The surface this nanobody covers on a bacterial 3-oxoacid CoA-transferase is made mostly of loops, with small contributions from helices and strands. It mixes nonpolar side chains and exposed backbone with several lysines and arginines. All structures and binding effects described here are computed, so experiments might show something different.

Target sequence: MADYNAMELMICVAARNLENGATVVVGTGAPCAAAMLSQKTHSPNLTIMFEAGGVAPILPSMPISVGDSRTFHKAILASSMPDIMETCQRGMVDYTFLGGAQIDMYGNINSTMIGANHAKPKVRFPGSGGANDLASLCWRTMVMTPQDSKRFTDKIDFITSPGYLSGGNSRYEAGLPKGTGPYRIITNMAIMGFDDTSKRMKVLNINPGYNRTDIQDNCGFELLWADRITETEPPHEEELRILREEVDPHRYIIGR

Starting binder sequence: QVQLQESGGGLVQAGGSLRLSCTTSGFTDGINIISWFRQAPGEEREFVGAIRILRGRTDYADSVEGRFTISRDNAKNTFYLQMNSLKTEDTAVYYCARPKLNFDRAYYESDYDVWGQGTQVTVSS

Predicted structure:
């Protein structure tokens, strides 16, 4: 049937959404694979910074070009968690990837466990404090996640990473920097963005093999739909080759 | 097909300890996360914890953090749930599971496509 799996498609889509010359903060896993793929395809000057998701990532052995001071300088900047957080606080990072247990129609994220409405204190996940800073100060935040009506819910227990809050201008009225916020939500079923005015989540593309009913039934709130919905472009042969042979040759991320 | 099988359940007194095993069989290439869930009678399955195989990083539900530890046998395709300081509230059928996708924060039953048969843990007061 398809010569690729859902994770491969999602990584390819995420990589396409990163721009040459931009900066991106990633944790381990699928976001890292997407940033690497982008850098090996259309974004050779993409600066990749690693967030500590409980363990600071080791700088790749060969991404640093011997004799290129710009490449070495970029690698040094990506090696310190405090430096990455300070960079995000100054609004200099273009992209980051977030994840969470719940996501609402305005892209607000709850990274805590189910049942957080108990009197128990906040749930502690590796990097949850950094995730709030990233959601607040990076220009564009993205999410790669499975689509499910429990995860995509209008009844978010509380916000650990702010999206567009209550919609409209509420993010900016709460004091968050203008021009920052959720950009793309990439799932196994669809690619979603946000309406320019209401800031509600809006389907932009449908992944091969899915239809509108599939996508809406797997979301716990009513989605908006772009005026022109197109099918998500499948992975290209060269994207798959690089992903399978260079980025994740042992399939720790992409699986089978 | 990948298959998961839990073992090691039983009856234990409150304050006691028990170790559960999850043995994988079939094609295991590409299994990067193994998670434990539990289900008390009349309730939905709830996330207990997960281990990422590559670096052994673990993640736990608040209700069990500090008491439960997930580990892997380096020489075998076996994962363990070490349960210490057990409480009567820990009484449940325990399942190990593999997620559909290799993402963090796979806390929902629907995030998983391969499940074991389950093993009963009963904690008496």
């Amino acid at each position: 049937m398809a010569d690729y799996n859902a994770m491969e498609l999602m990584i390819c889509v995420a990589a396409r959404n990163l721009e040459n010359g931009a900066t991106v903060v990633v944790g381990t896993g699928a976001p890292c694979a997407a940033a690497m793929l982008s850098q090996k395809t259309h974004s050779p000057n993409l600066t990749i910074m690693f967030e500590a998701g409980g363990v600071a990532p080791i700088l790749p052995s060969m991404p640093i070009s011997v004799g290129d001071s710009r490449t070495f300088h970029k690698a040094i900047l990506a090696s310190s968690m405090p430096d990455i957080m300070e960079t995000c606080q100054r609004g200099m990072v273009d992209y980051t990837f977030l994840g969470g247990a719940q996501i609402d129609m305005y892209g607000n994220i709850n990274s805590t466990m189910i049942g957080a409405n108990h009197a128990k204190p906040k749930v502690r996940f590796p990097g949850s404090g950094g995730a709030n800073d990233l959601a607040s100060l990076c220009w564009r935040t993205m999410v790669m996640t499975p689509q499910d009506s429990k995860r995509f819910t209008d009844k978010i227990d509380f916000i650990t990473s702010p999206g567009y809050l209550s919609g409209g201008n509420s993010r900016y009225e709460a004091g968050l920097p203008k021009g920052t916020g959720p950009y793309r939500i990439i799932t196994n079923m669809a690619i979603m963005g946000f309406d320019d005015t209401s800031k509600r989540m809006k389907v932009l593309n449908i992944n091969p093999g899915y239809n509108r009913t599939d996508i809406q039934d797997n979301c716990g709130f009513e989605l908006l739909w772009a005026d022109r919905i197109t099918e998500t472009e499948p992975p290209h042969e060269e994207e798959l080759r690089i992903l399978r042979e260079e980025v994740d040759p042992h399939r720790y991320i992409i699986g089978r | 097909q990948v298959q998961l099988q839990e073992s090691g359940g039983g009856l234990v007194q409150a304050g006691g300890s028990l170790r559960l095993s999850c043995t994988t069989s079939g094609f295991t290439d590409g299994i990067n996360i193994i998670s434990w869930f539990r289900q008390a009678p009349g309730e939905e399955r709830e996330f207990v914890g997960a281990i990422r195989i590559l670096r052994g990083r673990t993640d736990y539900a608040d209700s069990v953090e500090g008491r439960f530890t997930i580990s892997r046998d380096n020489a075998k395709n076996t994962f363990y749930l070490q349960m210490n300081s057990l409480k009567t509230e820990d009484t449940a059928v325990y399942y190990c599971a593999r997620p559909k996708l290799n993402f963090d924060r796979a806390y929902y039953e629907s995030d998983y496509d391969v499940w074991g048969q389950g093993t009963q843990v009963t904690v008496s007061s």

Residues are numbered sequentially along each chain, not by an antibody scheme. Of the binder's three recognition loops, CDR3 makes most of the starting contacts. Each step tries one or more swaps in the working design, the best binder so far.

With D111K, the binder is expected to bind much less tightly. Its Asp111, in CDR3, forms a salt bridge with target Arg151, whereas the lysine variant cannot be placed reliably on the target. Reversing the charge probably turns an attraction into a repulsion. Asp111 stays.

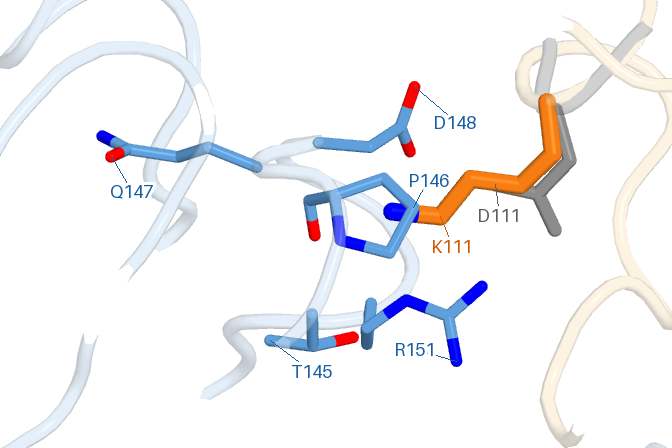
D111K laid onto the earlier pose, with the old side chain gray, the new one orange, and target residues including Asp148 and Arg151 blue. The close-ups each come from a single predicted structure, whose polar contacts are dashed; a bond that most other predictions lack is treated as absent in the text.

Together, R55Q, L101P and R105S produce about the same predicted binding as the working design. Binder position 101 leaves target Met7 and Pro146 for Gly255. Arg105 had rested on target Gly100 and hydrogen-bonded through its backbone to Arg151, which Ser105 only grazes, while Gln55 brushes target Thr28 and Val55. The binder shifts, and its Phe103 loses target Ala30 and Met144, but gains such as a hydrogen bond from its Asp104 to the Ala30 backbone may compensate. None of the swaps is kept.

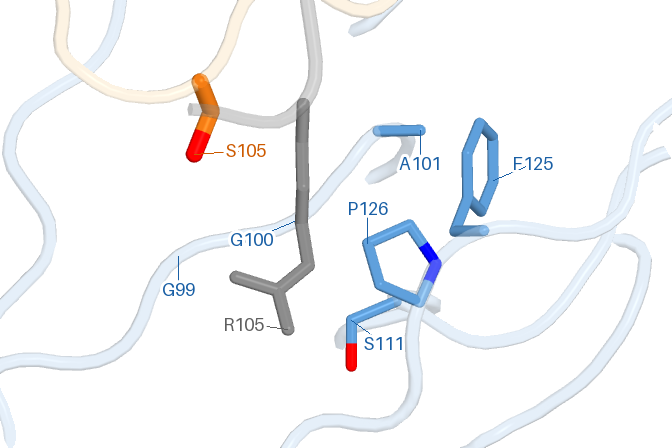
R105S beside target Gly100, Ser111 and Phe125.

Next come D29E, L101P and R105G, and the prediction is sharply reduced binding. Beforehand, binder Asp29 skims target Arg256, while binder Leu101 and Arg105 sit within the interface. The variant has no dependable bound arrangement to compare. Proline restricts a backbone and glycine loosens it, so the pair may disturb CDR3, but no single swap can be blamed. All are dropped.

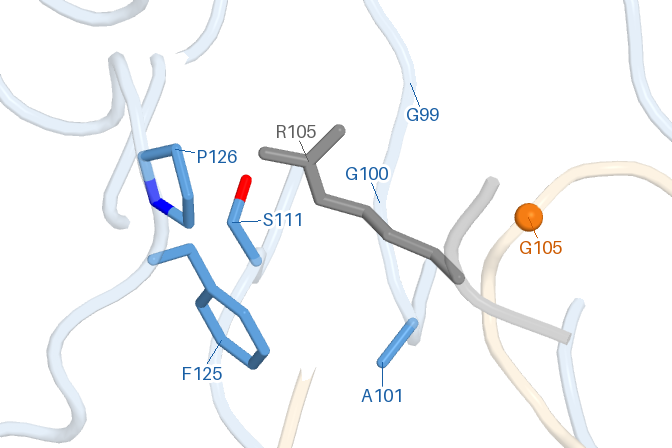
R105G laid onto the earlier pose, near target Gly100, Ser111 and Phe125.

In silico, R98G should greatly lower affinity for the target. Binder Arg98, at the base of CDR3, makes no lasting target contact, yet with glycine there the binder has no convincing placement. The contacts do not explain this, though the arginine may support the loop's shape. It stays.

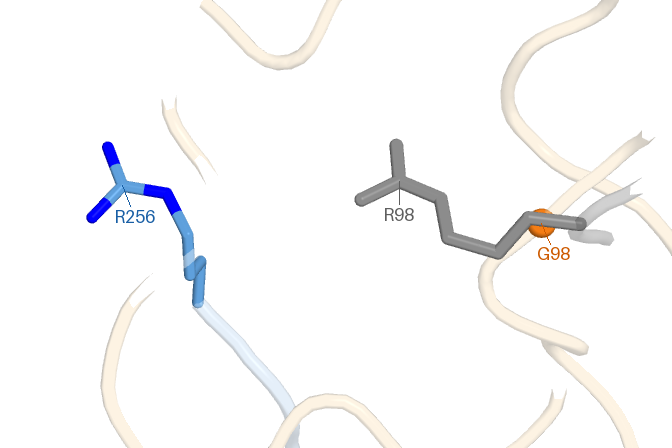
R98G with target Arg256.

With R57G, the modelled binder appears to hold the target more tightly. Neither residue at this CDR2 position touches the target consistently, although binder Asn102 now settles against target Ile253. Any benefit is probably indirect, perhaps from a more flexible CDR2 or less positive charge. R57G enters the working design.

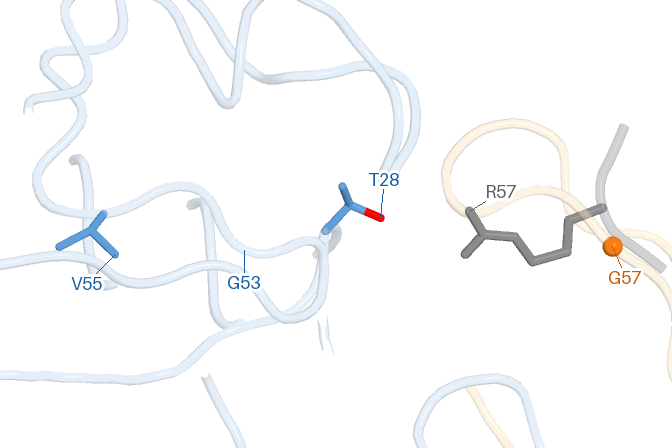
R57G with target Thr28, Gly53 and Val55.

With L54Q, the binder is expected to bind about as tightly as before. Its Leu54, in CDR2, lies against target Ile64, Tyr252 and Ile253 and shares a backbone hydrogen bond with Ser65. Glutamine keeps only the Tyr252 contact. A hydrogen bond gained between binder Asn32 and the Tyr252 backbone may offset the loss. Leucine is retained.

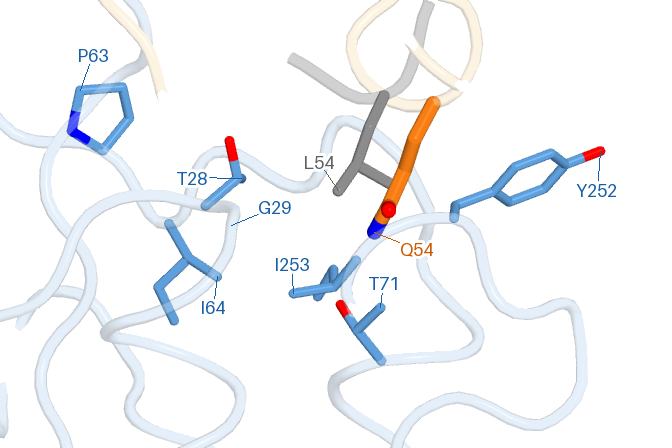
L54Q among target Ile64, Tyr252 and Ile253.

Compared with the working design, N102S produces tighter predicted binding. Binder Asn102, in CDR3, hydrogen-bonds to the backbone of target Tyr252 and Ile253, while serine at this step simply rests against Ile253. The binder shifts, so that its Tyr107 leaves target Met113 and its Asp29 meets target Arg251, Gly255 and Arg256. The smaller side chain may let CDR1 sit closer to the target's C-terminal end. N102S is carried forward.

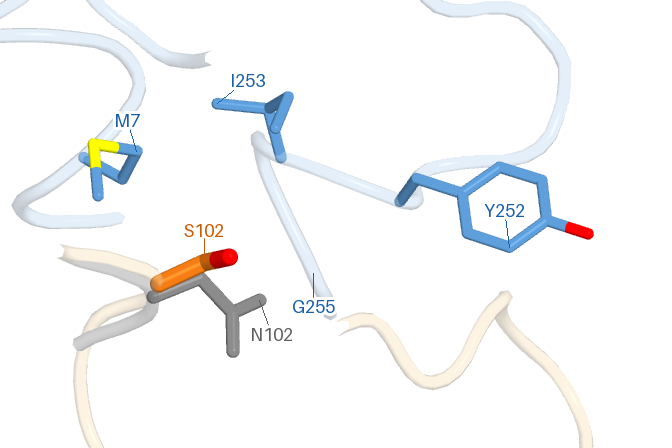
N102S beside target Tyr252, Ile253 and Gly255.

For D29F, R55Q and R105S together, the predicted call is little change in binding. In CDR1, Phe29 keeps the aspartate's neighbours but loses its hydrogen bond to the backbone of target Arg256. Binder Ser105 gives up target Ser111 and hydrogen-bonds to the Gly100 backbone, while binder Gln55 makes only glancing contacts. With binder Leu54 also picking up target Thr28 and Ile64, gains and losses seem to cancel. The working design is unchanged.

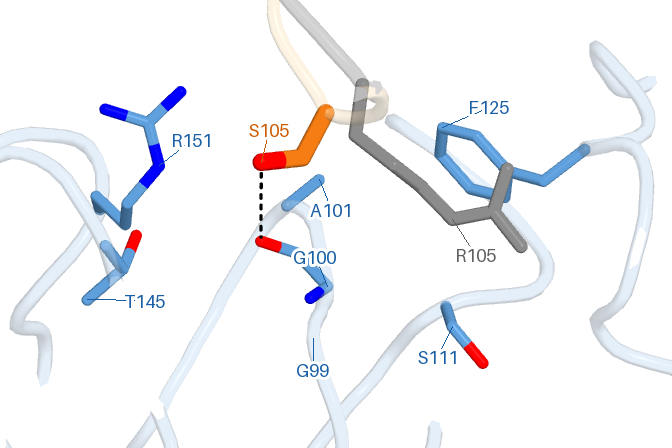
R105S near target Gly100, Ser111 and Arg151.

In silico, combining R55Q, L101F and A106L should raise affinity. Binder Phe101 keeps leucine's contacts with target Met7 and Pro146 and extends to Ala6, Met10 and Asn188. Nearby in CDR3, Leu106 reaches target Pro146, where alanine had no stable partner. In CDR2, Gln55 makes a backbone hydrogen bond to target Thr28, which arginine only brushed. Fuller coverage of a largely nonpolar patch is a plausible explanation, though the contributions cannot be separated. All three swaps join the working design.

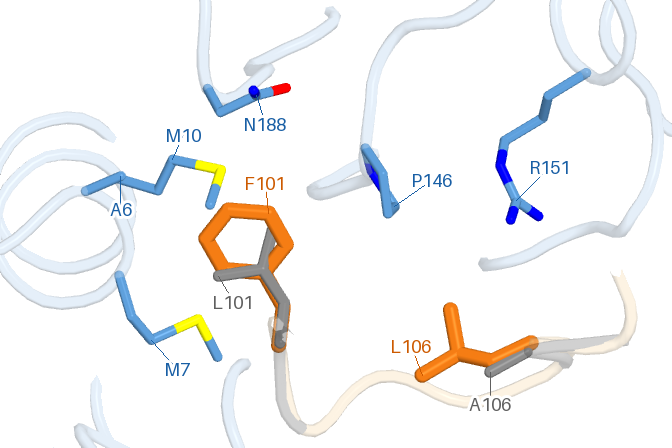
L101F and A106L with target Ala6, Met7, Met10, Pro146 and Asn188.

With R105E, the modelled binder appears to bind about as tightly. Its Arg105 now lies along target Gly100, Ala101, Ser111 and Phe125 and hydrogen-bonds to the backbone of Ser111 and Pro126. Glutamate lies against only target Gly99 and Gly100, but preserves the bond from its own backbone to Arg151. Tolerance of a charge reversal suggests that the arginine side chain contributes less than its many contacts imply. The swap is not adopted.

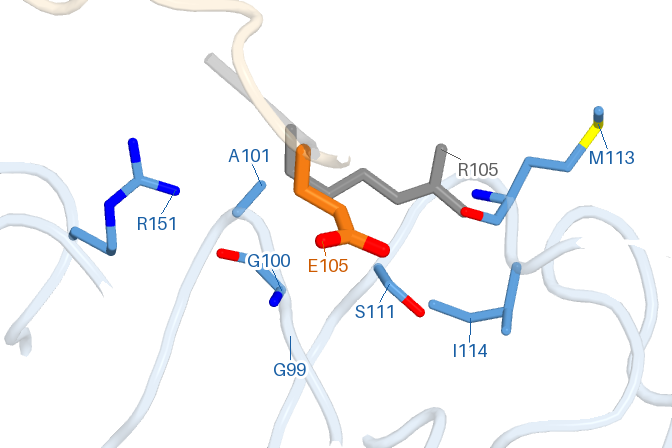
R105E beside target Gly99, Gly100, Ser111 and Arg151.

With D29E, binding is expected to stay roughly level. Binder Asp29 touches target Arg251, Gly255 and Arg256, whereas the longer glutamate finds no regular partner. The backbone hydrogen bond between binder Gly30 and target His250 also disappears. These CDR1 contacts seem dispensable here, but with nothing gained, Asp29 stays.

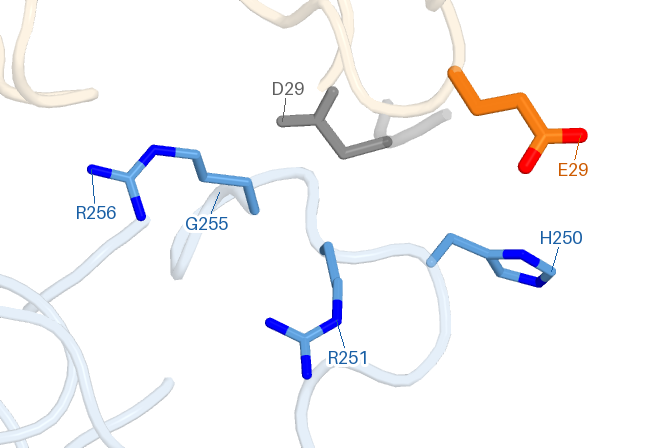
D29E near target His250, Arg251, Gly255 and Arg256.

T58I produces computed binding comparable to that of the working design. Binder Thr58, in CDR2, just reaches target Pro126, and isoleucine makes no persistent contact. The added nonpolar surface presumably has nothing to bury itself against, and the swap is set aside.

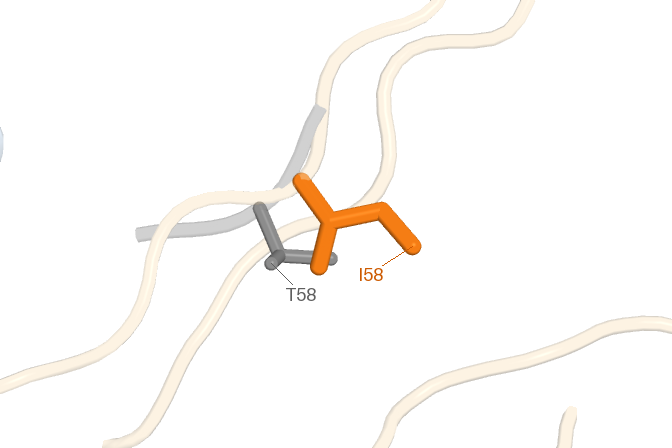
T58I, with no target residue close enough to be drawn.

The next step is I53V, predicted to do little to binding. Binder Ile53, also in CDR2, grazes target Ser65, and the shorter valine falls out of contact. A hydrogen bond that binder Ser102 makes to the target Tyr252 backbone in the working design is lost too, apparently at little cost. Ile53 remains.

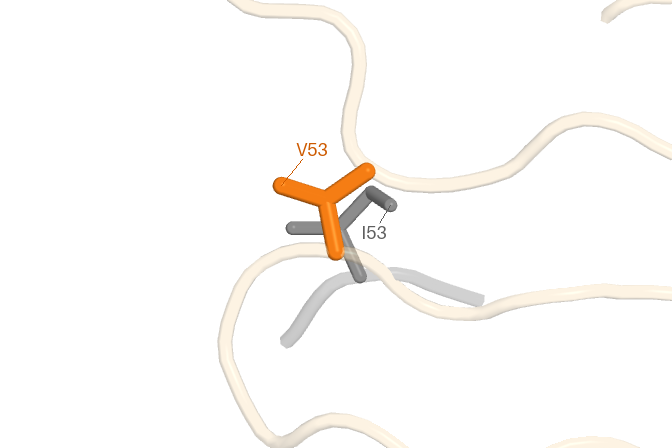
I53V, with no target residue near enough to show.

In silico, F103W should lower affinity substantially. Binder Phe103, in CDR3, nestles among target Met7, Met10, Ala30, Met144, Thr145 and Pro146. Tryptophan keeps all but Ala30, yet binder Phe101 loses target Met10, Pro146 and Asn188. The larger ring probably crowds its neighbour off their shared patch, which shows why it pays to look beyond the swapped residue. Phe103 is kept.

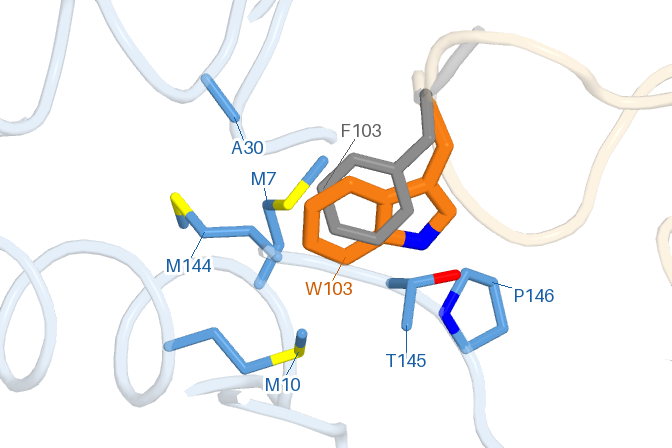
F103W among target Met7, Met10, Ala30, Met144 and Pro146.

With D59T, R105G and Y108E, the modelled binder appears to bind less tightly. In CDR2, Thr59 adds target Phe125 to an existing Pro146 contact, but binder Gly105 retains only its backbone bond to target Arg151. Binder Tyr108 had hydrogen-bonded to the target Ala101 backbone and lain against Lys150 and Arg151, of which glutamate keeps just Lys150. Thinner CDR3 packing may outweigh gains such as a salt bridge from binder Asp111 to target Lys150, although no swap is tested alone. The set is rejected.

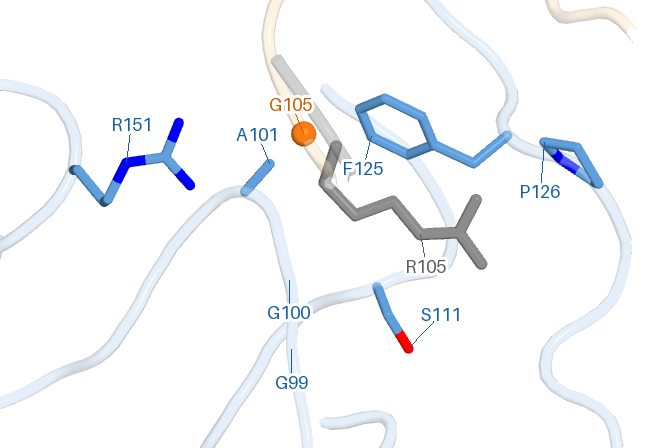
R105G near target Gly100, Ser111, Phe125 and Arg151.

The best design in this series carries R55Q, R57G, L101F, N102S and A106L. It is predicted to bind far better than the start, and its interface is modelled with confidence.

Its sequence: QVQLQESGGGLVQAGGSLRLSCTTSGFTDGINIISWFRQAPGEEREFVGAIRILQGGTDYADSVEGRFTISRDNAKNTFYLQMNSLKTEDTAVYYCARPKFSFDRLYYESDYDVWGQGTQVTVSS

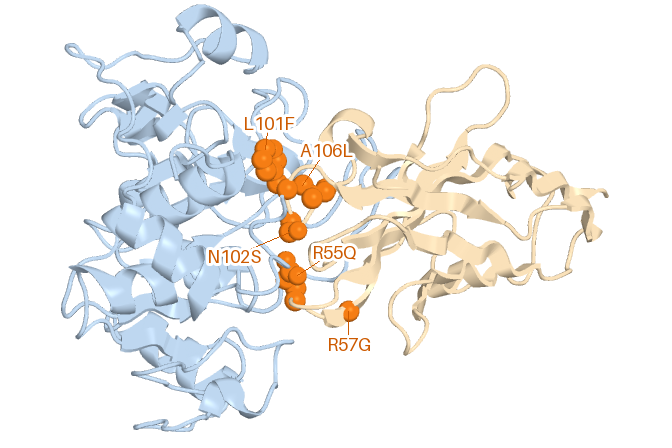
The whole final complex, with the target pale blue, the binder pale orange and the side chains that differ from the start as orange spheres.

Against this target, the predictions favor an interface carried by CDR3. Phenylalanines at binder positions 101 and 103, with leucine at 106, cover the nonpolar patch around target Met7, Met10 and Pro146, though Phe101 and Leu106 are tested only together with Gln55. Binder position 111 is best left acidic, facing target Arg151, and Tyr108 is worth keeping on less direct evidence. Small residues are preferred at binder positions 57 and 102, while 29, 53, 54 and 58 tolerate the single swaps tried, and 105 accepts glutamate or, alongside other swaps, serine. The predictions argue against lysine at 111, tryptophan at 103 and glycine at 98, and for caution with glycine at 105, which appears only in combinations that fare worse.